Scientist: The target is a TfoX/Sxy family protein from Pseudomonadota, possibly a single domain of it: MSPSAEYVEYVLELLEPIGLLRTSRFFGGVGLYFNSIQFSMMMGNSLYFVVDETTRGKYEQAGMRPFSYMTKKRRIFVRKYFELPEDILTDSEQLRLWASEAIHVAGKTKKHNT

The starting binder is a nanobody, numbered sequentially along its chain: QVQLVESGGGLVQAGGSLRLSCVVSGSNFEKYVPGWYRQAPGKQRELVAAITRLGYTYYVDSVKGRFTISKDNAKKTVYLQMNSLKPEDTADYFCNLWDWVNSDREVWGQGTQVTVSS

A model of the two together, with the target as the first chain:
């Protein structure tokens, strides 16, 4: 489900201090890019950050779950993307740290492989 | 439909200054992220400067401290103040806008030439 324009603007206002961000359609939602690296997405009115095996634990301990969607047969979990805790989203210092981490993780997956 | 008209380019000696302007027609100027790109002969187009909706600025390293991007929402105009110009700044300069919430929606100007003589 696509995020509302108001939700996208809200998220961008909170994240713009980290640097120049671009948005693009990403499946049924909106992808967020820093230096051509997609580190985040919005699906519905929820914000997800890229994680890996070293960073996922703190999202899980905060009660966050991966993005998932239903198919005809079963629910598919996209473990690369975990929902950002609301208390992190509303804490500018923590948001910057968690966003920087997500950008670093996303860059390690060699998305820049041209 | 949004249209962009750049002006302010020209010939200048090294060490000089120029101010580029980009006048935007259409509504919702405040919903765009304006930027300036340049392309020198035989080179790829590169981002030079951008200014976000909240006023955060970005510059490529080679122009930091010399160039300043700004905008005037009331005049729907984007500026690039270029100081301490060098011959390597010689290029076509293009104004660009992209939609803040959907950057796939972008508009390009036709460009204005800047030539810096040594």
């Amino acid at each position: 489900m696509s995020p509302s324009a108001e939700y996208v603007e809200y998220v961008l206002e909170l994240l713009e201090p980290i640097g120049l961000l671009r948005t693009s359609r990403f499946f049924g939602g909106v992808g967020l890019y820093f230096n051509s690296i997609q580190f985040s997405m919005m699906m519905g009115n929820s914000l997800y950050f890229v994680v890996d095996e070293t960073t996922r634990g703190k999202y899980e301990q905060a009660g966050m779950r991966p993005f998932s969607y239903m198919t005809k047969k079963r629910r598919i979990f996209v473990r690369k993307y975990f929902e950002l805790p609301e208390d992190i989203l509303t804490d500018s210092e923590q948001l910057r740290l968690w966003a920087s981490e997500a950008i670093h993780v996303a860059g390690k997956t060699k998305k820049h492989n041209t | 439909q949004v249209q962009l008209v750049e002006s302010g380019g020209g010939l200048v000696q090294a060490g000089g200054s120029l101010r580029l302007s980009c006048v935007v027609s259409g509504s919702n100027f405040e919903k765009y992220v304006p930027g300036w790109y340049r392309q020198a002969p035989g080179k790829q187009r590169e981002l030079v400067a951008a200014i976000t909706r909240l006023g955060y600025t970005y510059y490529v390293d080679s122009v930091k401290g010399r160039f300043t991007i700004s905008k005037d929402n009331a005049k729907k105009t984007v500026y690039l103040q270029m100081n301490s110009l060098k011959p390597e700044d010689t290029a076509d300069y293009f104004c660009n806008l992209w939609d803040w919430v959907n950057s796939d929606r972008e508009v390009w100007g036709q460009g204005t030439q800047v030539t810096v003589s040594s």

How does it sit?

Colleague: It covers an acidic helix and a neighbouring strand. Binder Lys31 and Arg53 form salt bridges with target Glu9 and Glu13, while CDR2 gathers around the target's Glu16, Pro17 and Leu20. In CDR3, Trp100 and Val101 lie against the helix, and the loop then follows target Arg22, Thr23 and Ser24. Every structure and outcome here is computed, with effects judged from a model's assessment of the interface rather than measured.

Scientist: Is N102P harmful or helpful to the complex?

Colleague: Harmful, by prediction, so the start remains the incumbent. Binder Asn102 in CDR3 hydrogen bonds through its backbone to target Thr23, and the variant has no dependable placement. Proline lacks an amide hydrogen and restricts the backbone, either of which could disturb that pairing.

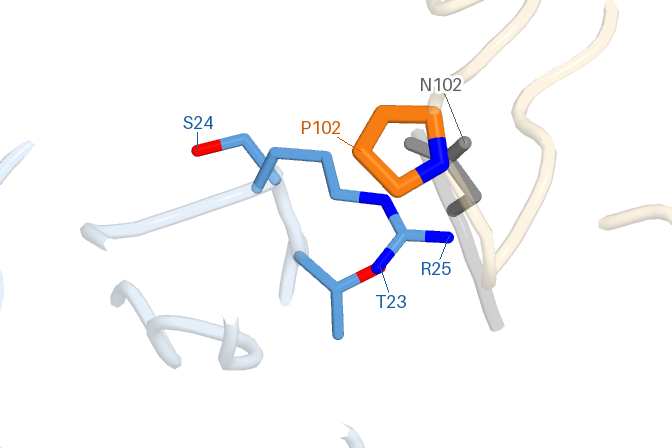
N102P beside target Thr23, Ser24 and Arg25, with the old side chain gray, the new one orange and target residues blue. In every panel, a dashed line is a polar contact in that particular model; the text counts only contacts that most of the models share.

Scientist: How does E106L look for binding?

Colleague: Very poor; predicted binding deteriorates sharply, and the mutation is dropped. Binder Glu106, late in CDR3, forms a salt bridge with target Arg22. Leucine offers no countercharge, which probably explains why the complex no longer settles into a clear arrangement.

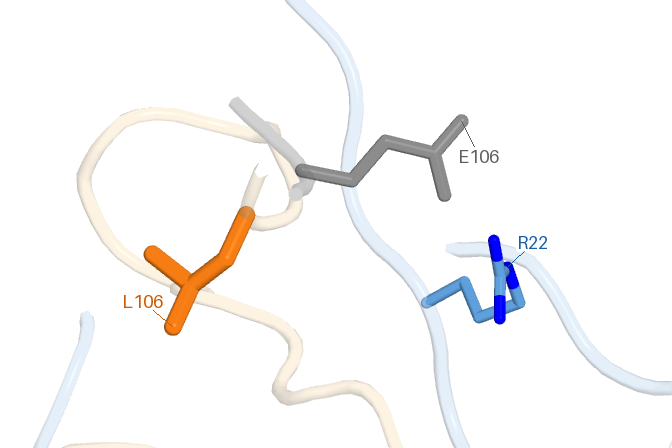
E106L shown with target Arg22.

Scientist: Does N102D reduce affinity?

Colleague: No, predicted affinity seems steady, and the incumbent stands. Aspartate retains the backbone hydrogen bond to target Thr23. Taken with the proline result, this suggests that binder position 102 contributes mainly through its main chain.

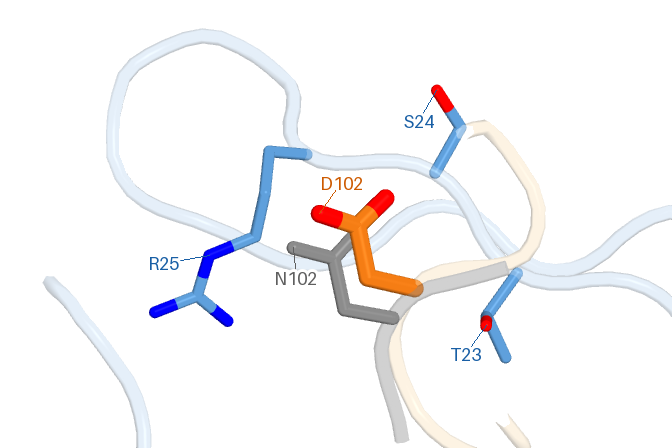
N102D alongside target Thr23, Ser24 and Arg25.

Scientist: Give me a call on V101G: keep, cut, or indifferent?

Colleague: Cut; modelled binding worsens. Binder Val101 rests against Val8 and Glu9 on the target helix while its backbone bonds to Thr23. The variant's position is uncertain, but glycine removes that nonpolar surface and may also loosen CDR3.

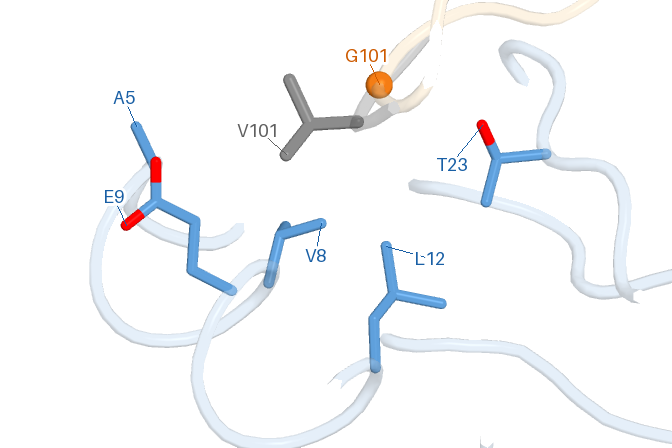
V101G among target Ala5, Val8, Glu9, Leu12 and Thr23.

Scientist: Describe the binding consequence of S103D.

Colleague: Decline, predicted to be steep, so serine stays. Binder Ser103 nestles against target Arg22 and Thr23, hydrogen bonding to Thr23 through both backbone and hydroxyl. With aspartate, no convincing complex emerges. Despite the nearby arginine, this close fit may leave too little room for a carboxylate.

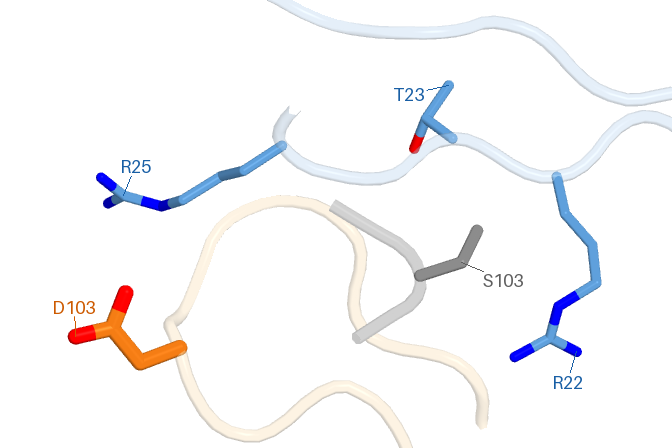
S103D overlaid on the earlier design's pose, near target Arg22, Thr23 and Arg25.

Scientist: What is the net effect of giving the incumbent T52R and S103E together?

Colleague: A large net loss in predicted binding, and neither is kept. Binder Thr52 in CDR2 touches and hydrogen bonds to target Glu16, while Ser103 holds Thr23. Both replacements are long and charged, and the variant cannot be placed reliably. Crowding is plausible at either site, so the blame can't be assigned.

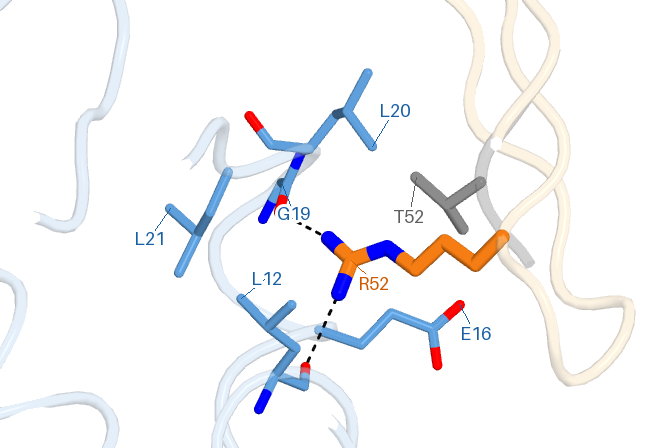
The T52R mutation with target Leu12, Glu16, Gly19, Leu20 and Leu21.

Scientist: Is D104S harmful or helpful?

Colleague: Neither; the prediction is roughly neutral, and the incumbent keeps aspartate. Binder Asp104 in CDR3 lies against target Ser24 and hydrogen bonds to it, whereas serine only grazes Thr23. The Ser24 contact therefore appears dispensable.

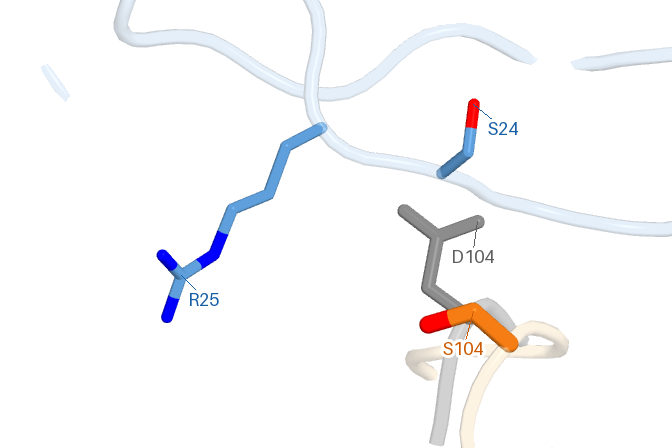
D104S near target Ser24 and Arg25.

Scientist: How does R53Q with Y58R look?

Colleague: Very poor; computed binding falls a long way, so both are discarded. In the binder's CDR2, Arg53 pairs with target Glu13 and Tyr58 leans on Leu20. Glutamine gives up the charge, and arginine replaces an aromatic ring beside a hydrophobic residue. Either could account for the variant's ill-defined docking.

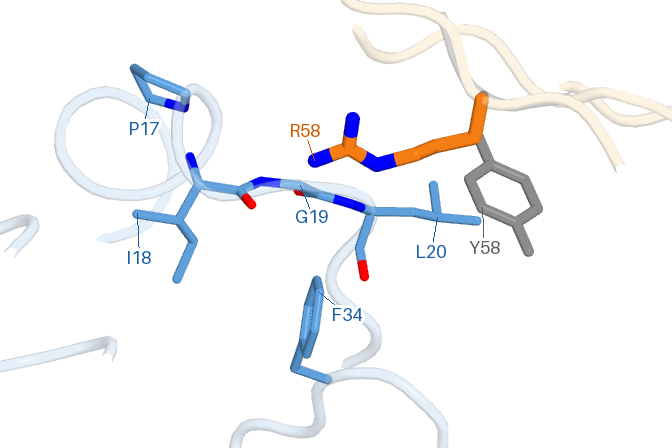
Y58R superimposed on the earlier design's pose, with target Pro17, Ile18, Gly19, Leu20 and Phe34.

Scientist: Does V33P reduce affinity?

Colleague: Yes, predicted affinity drops greatly, and valine stays. Binder Val33 in CDR1 only brushes target Leu20, so its contacts don't explain why the variant finds no trustworthy position. Proline might distort the backbone that supports the binding loops.

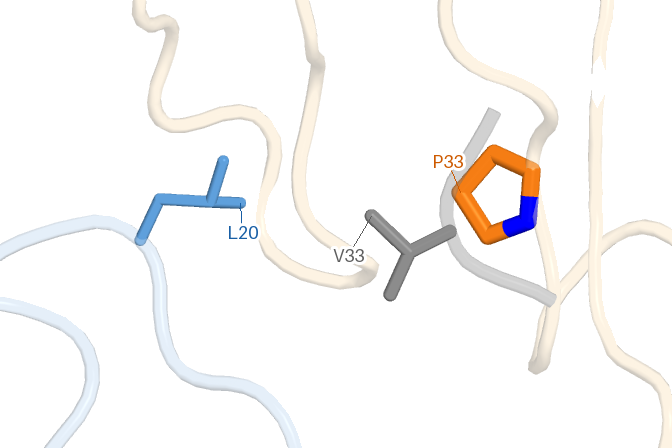
V33P placed on the earlier design's pose, next to target Leu20.

Scientist: Your call on T52R with Y56N?

Colleague: Cut; expected binding is far worse. Binder Thr52 bonds to target Glu16, and Tyr56, also in CDR2, covers Glu16 and Pro17. The variant's orientation is unresolved. Arginine might seem a natural partner for glutamate, yet both variants carrying T52R fare badly. Its bulk is a suspect, although neither isolates it.

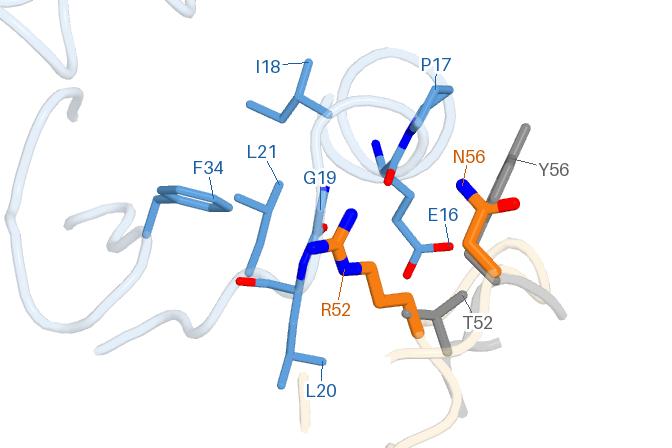
T52R and Y56N laid onto the earlier design's pose, with target Glu16 through Leu21 and Phe34.

Scientist: And the consequence of L54D?

Colleague: Decline, a large one in the model, leaving the incumbent unchanged. Binder Leu54 in CDR2 lies across target Glu13 and Glu16. Aspartate removes that packing and would bring negative charge up to an acidic helix, so repulsion is a likely reason that no credible binding mode appears.

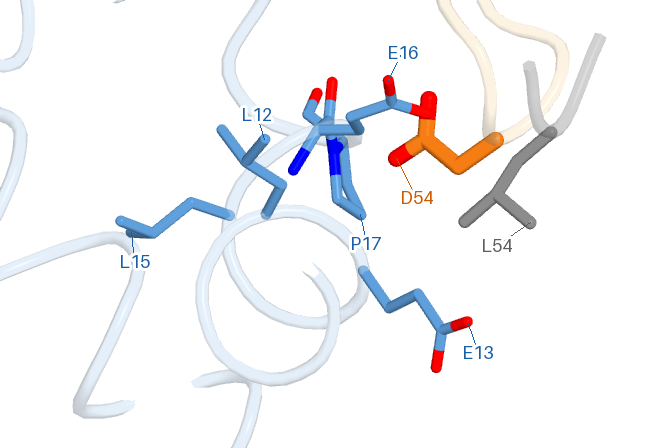
L54D overlaid on the earlier design's pose, with target Leu12, Glu13, Leu15, Glu16 and Pro17.

Scientist: What is the net effect of S103I?

Colleague: A net loss in predicted binding, so it is set aside. Isoleucine lacks the hydroxyl that binder Ser103 offers target Thr23, and the fit becomes uncertain. As an uncharged replacement also suffers, the position probably prefers something small that can donate a hydrogen bond.

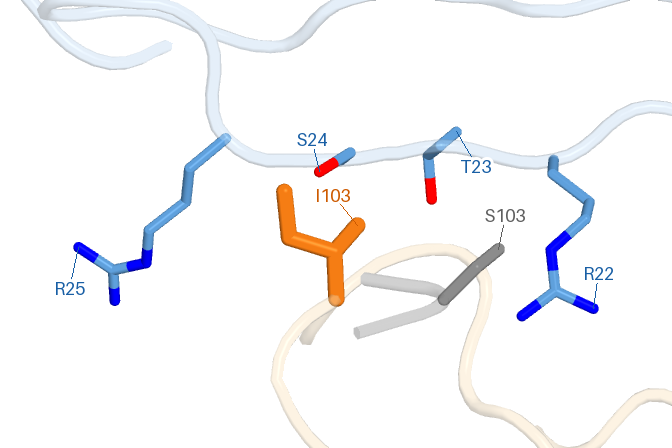
S103I on the earlier design's pose, beside target Arg22, Thr23, Ser24 and Arg25.

Scientist: Is Y56N with W100Y harmful or helpful?

Colleague: Helpful, the model predicts, and this variant becomes the incumbent. Binder Asn56 trades tyrosine's packing against target Glu16 and Pro17 for a hydrogen bond to Glu16. Tyr100, like tryptophan, lies along target Glu9, Leu12, Glu13 and Glu16 and bonds to Glu16, though its backbone bond to Thr23 goes. Elsewhere, binder Arg53 gains a salt bridge with Glu9, and Ser103 loses a hydrogen bond to Thr23.

Smaller hydrogen bond donors may fit better around Glu16, but neither mutation can take the credit alone. Since Y56N is tolerated here, suspicion about its earlier pairing shifts further toward T52R.

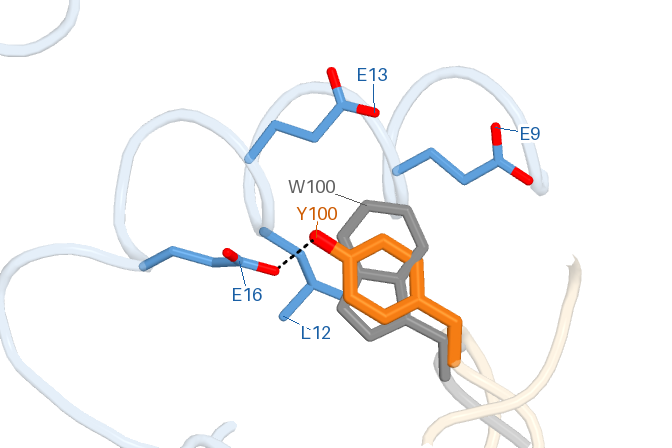
The W100Y mutation against target Glu9, Leu12, Glu13 and Glu16.

Scientist: How does T52G look on that incumbent?

Colleague: Promising: predicted binding improves, and the incumbent takes it on. Binder Thr52's hydrogen bond and packing with target Glu16 shrink to a faint touch, but the backbones of binder Arg53 and Leu54 now bond to Glu16. Framework Leu47 also reaches target Leu20. In exchange, binder Tyr58 loses a bond to the backbone of target Gly19, and Tyr100 stops pressing on Glu16.

Removing the side chain seems to let the glutamate reach the CDR2 backbone, which would also fit the trouble with bulky arginine here.

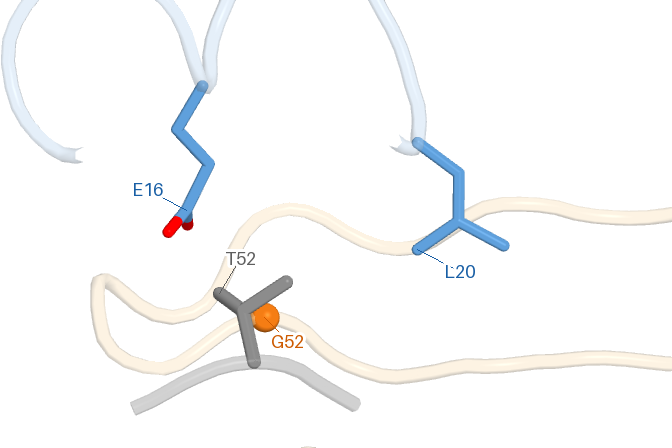
T52G with target Glu16 and Leu20.

Scientist: Does Y58E reduce affinity?

Colleague: Yes, predicted affinity decreases sharply, so tyrosine stays. In the incumbent, binder Tyr58 covers target Gly19 and Leu20 and bonds to the backbone of Glu16. Glutamate retains only the Leu20 contact. Binder Leu47 and Ala50 also come away from Leu20, and Arg53 no longer rests on Glu9. The ring appears to support a hydrophobic cluster that a charged side chain cannot maintain.

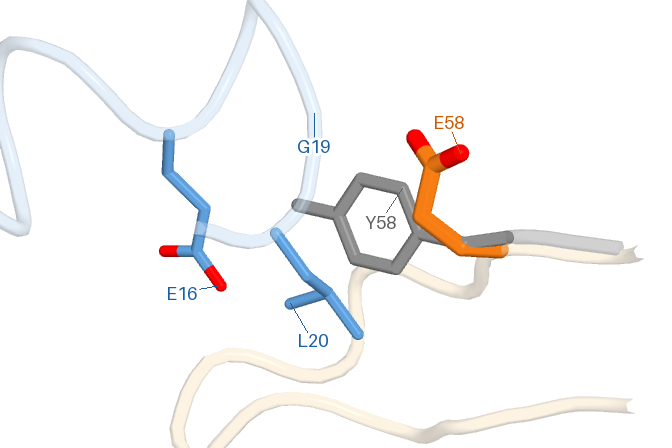
Y58E near target Glu16, Gly19 and Leu20.

Scientist: Keep, cut, or indifferent on W98Q?

Colleague: Keep; computed binding improves, making this the incumbent. Binder Trp98 in CDR3 packs against target Leu20 and Arg22, whereas glutamine hydrogen bonds to Arg22. Binder Tyr37 loses its own bond to that arginine. A slimmer polar partner may suit the charged group better than a large ring does.

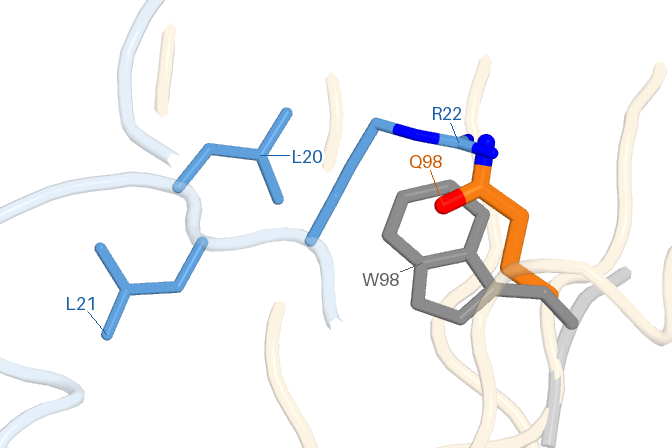
W98Q beside target Leu20, Leu21 and Arg22.

Scientist: Which design comes out best overall?

Colleague: The one carrying T52G, Y56N, W98Q and W100Y. It is predicted to bind far better than the start, with moderate confidence in its interface: QVQLVESGGGLVQAGGSLRLSCVVSGSNFEKYVPGWYRQAPGKQRELVAAIGRLGNTYYVDSVKGRFTISKDNAKKTVYLQMNSLKPEDTADYFCNLQDYVNSDREVWGQGTQVTVSS

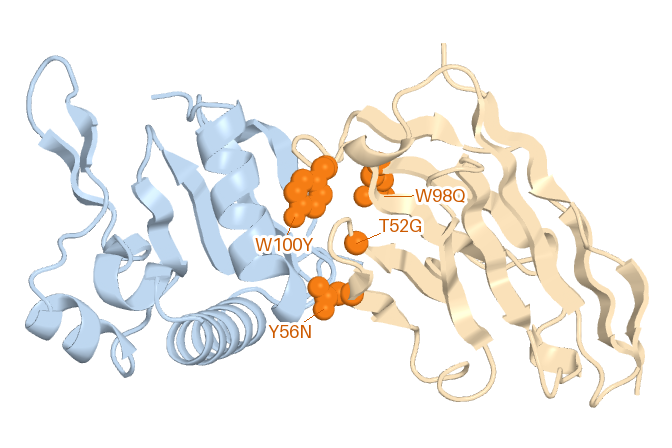
The whole final complex, with the target pale blue, the binder pale orange and side chains that differ from the start as orange spheres.

Scientist: So what does this target want from a binder?

Colleague: Along the acidic helix, the predictions favor hydrogen bond donors around target Glu16, supplied by binder Asn56, Tyr100 and the backbone of Arg53 and Leu54, with glycine at 52 apparently making room. Binder Arg53 offers positive charge to Glu9, while Leu54 and Val101 provide nonpolar packing. Target Leu20 suits hydrophobic cover from binder Leu47, Ala50 and an aromatic Tyr58.

Along the strand, they favor a CDR3 backbone free to pair with target Thr23, with a small serine at 103. Target Arg22 suits polar and acidic partners, namely binder Gln98, Glu106 and, in the final model, Asp104, although 104 tolerated serine earlier.

They disfavor acids at binder positions 54 and 58, larger residues at 103, proline at 33 or 102, glycine at 101, loss of the charge at 106 and, less certainly, bulk at 52.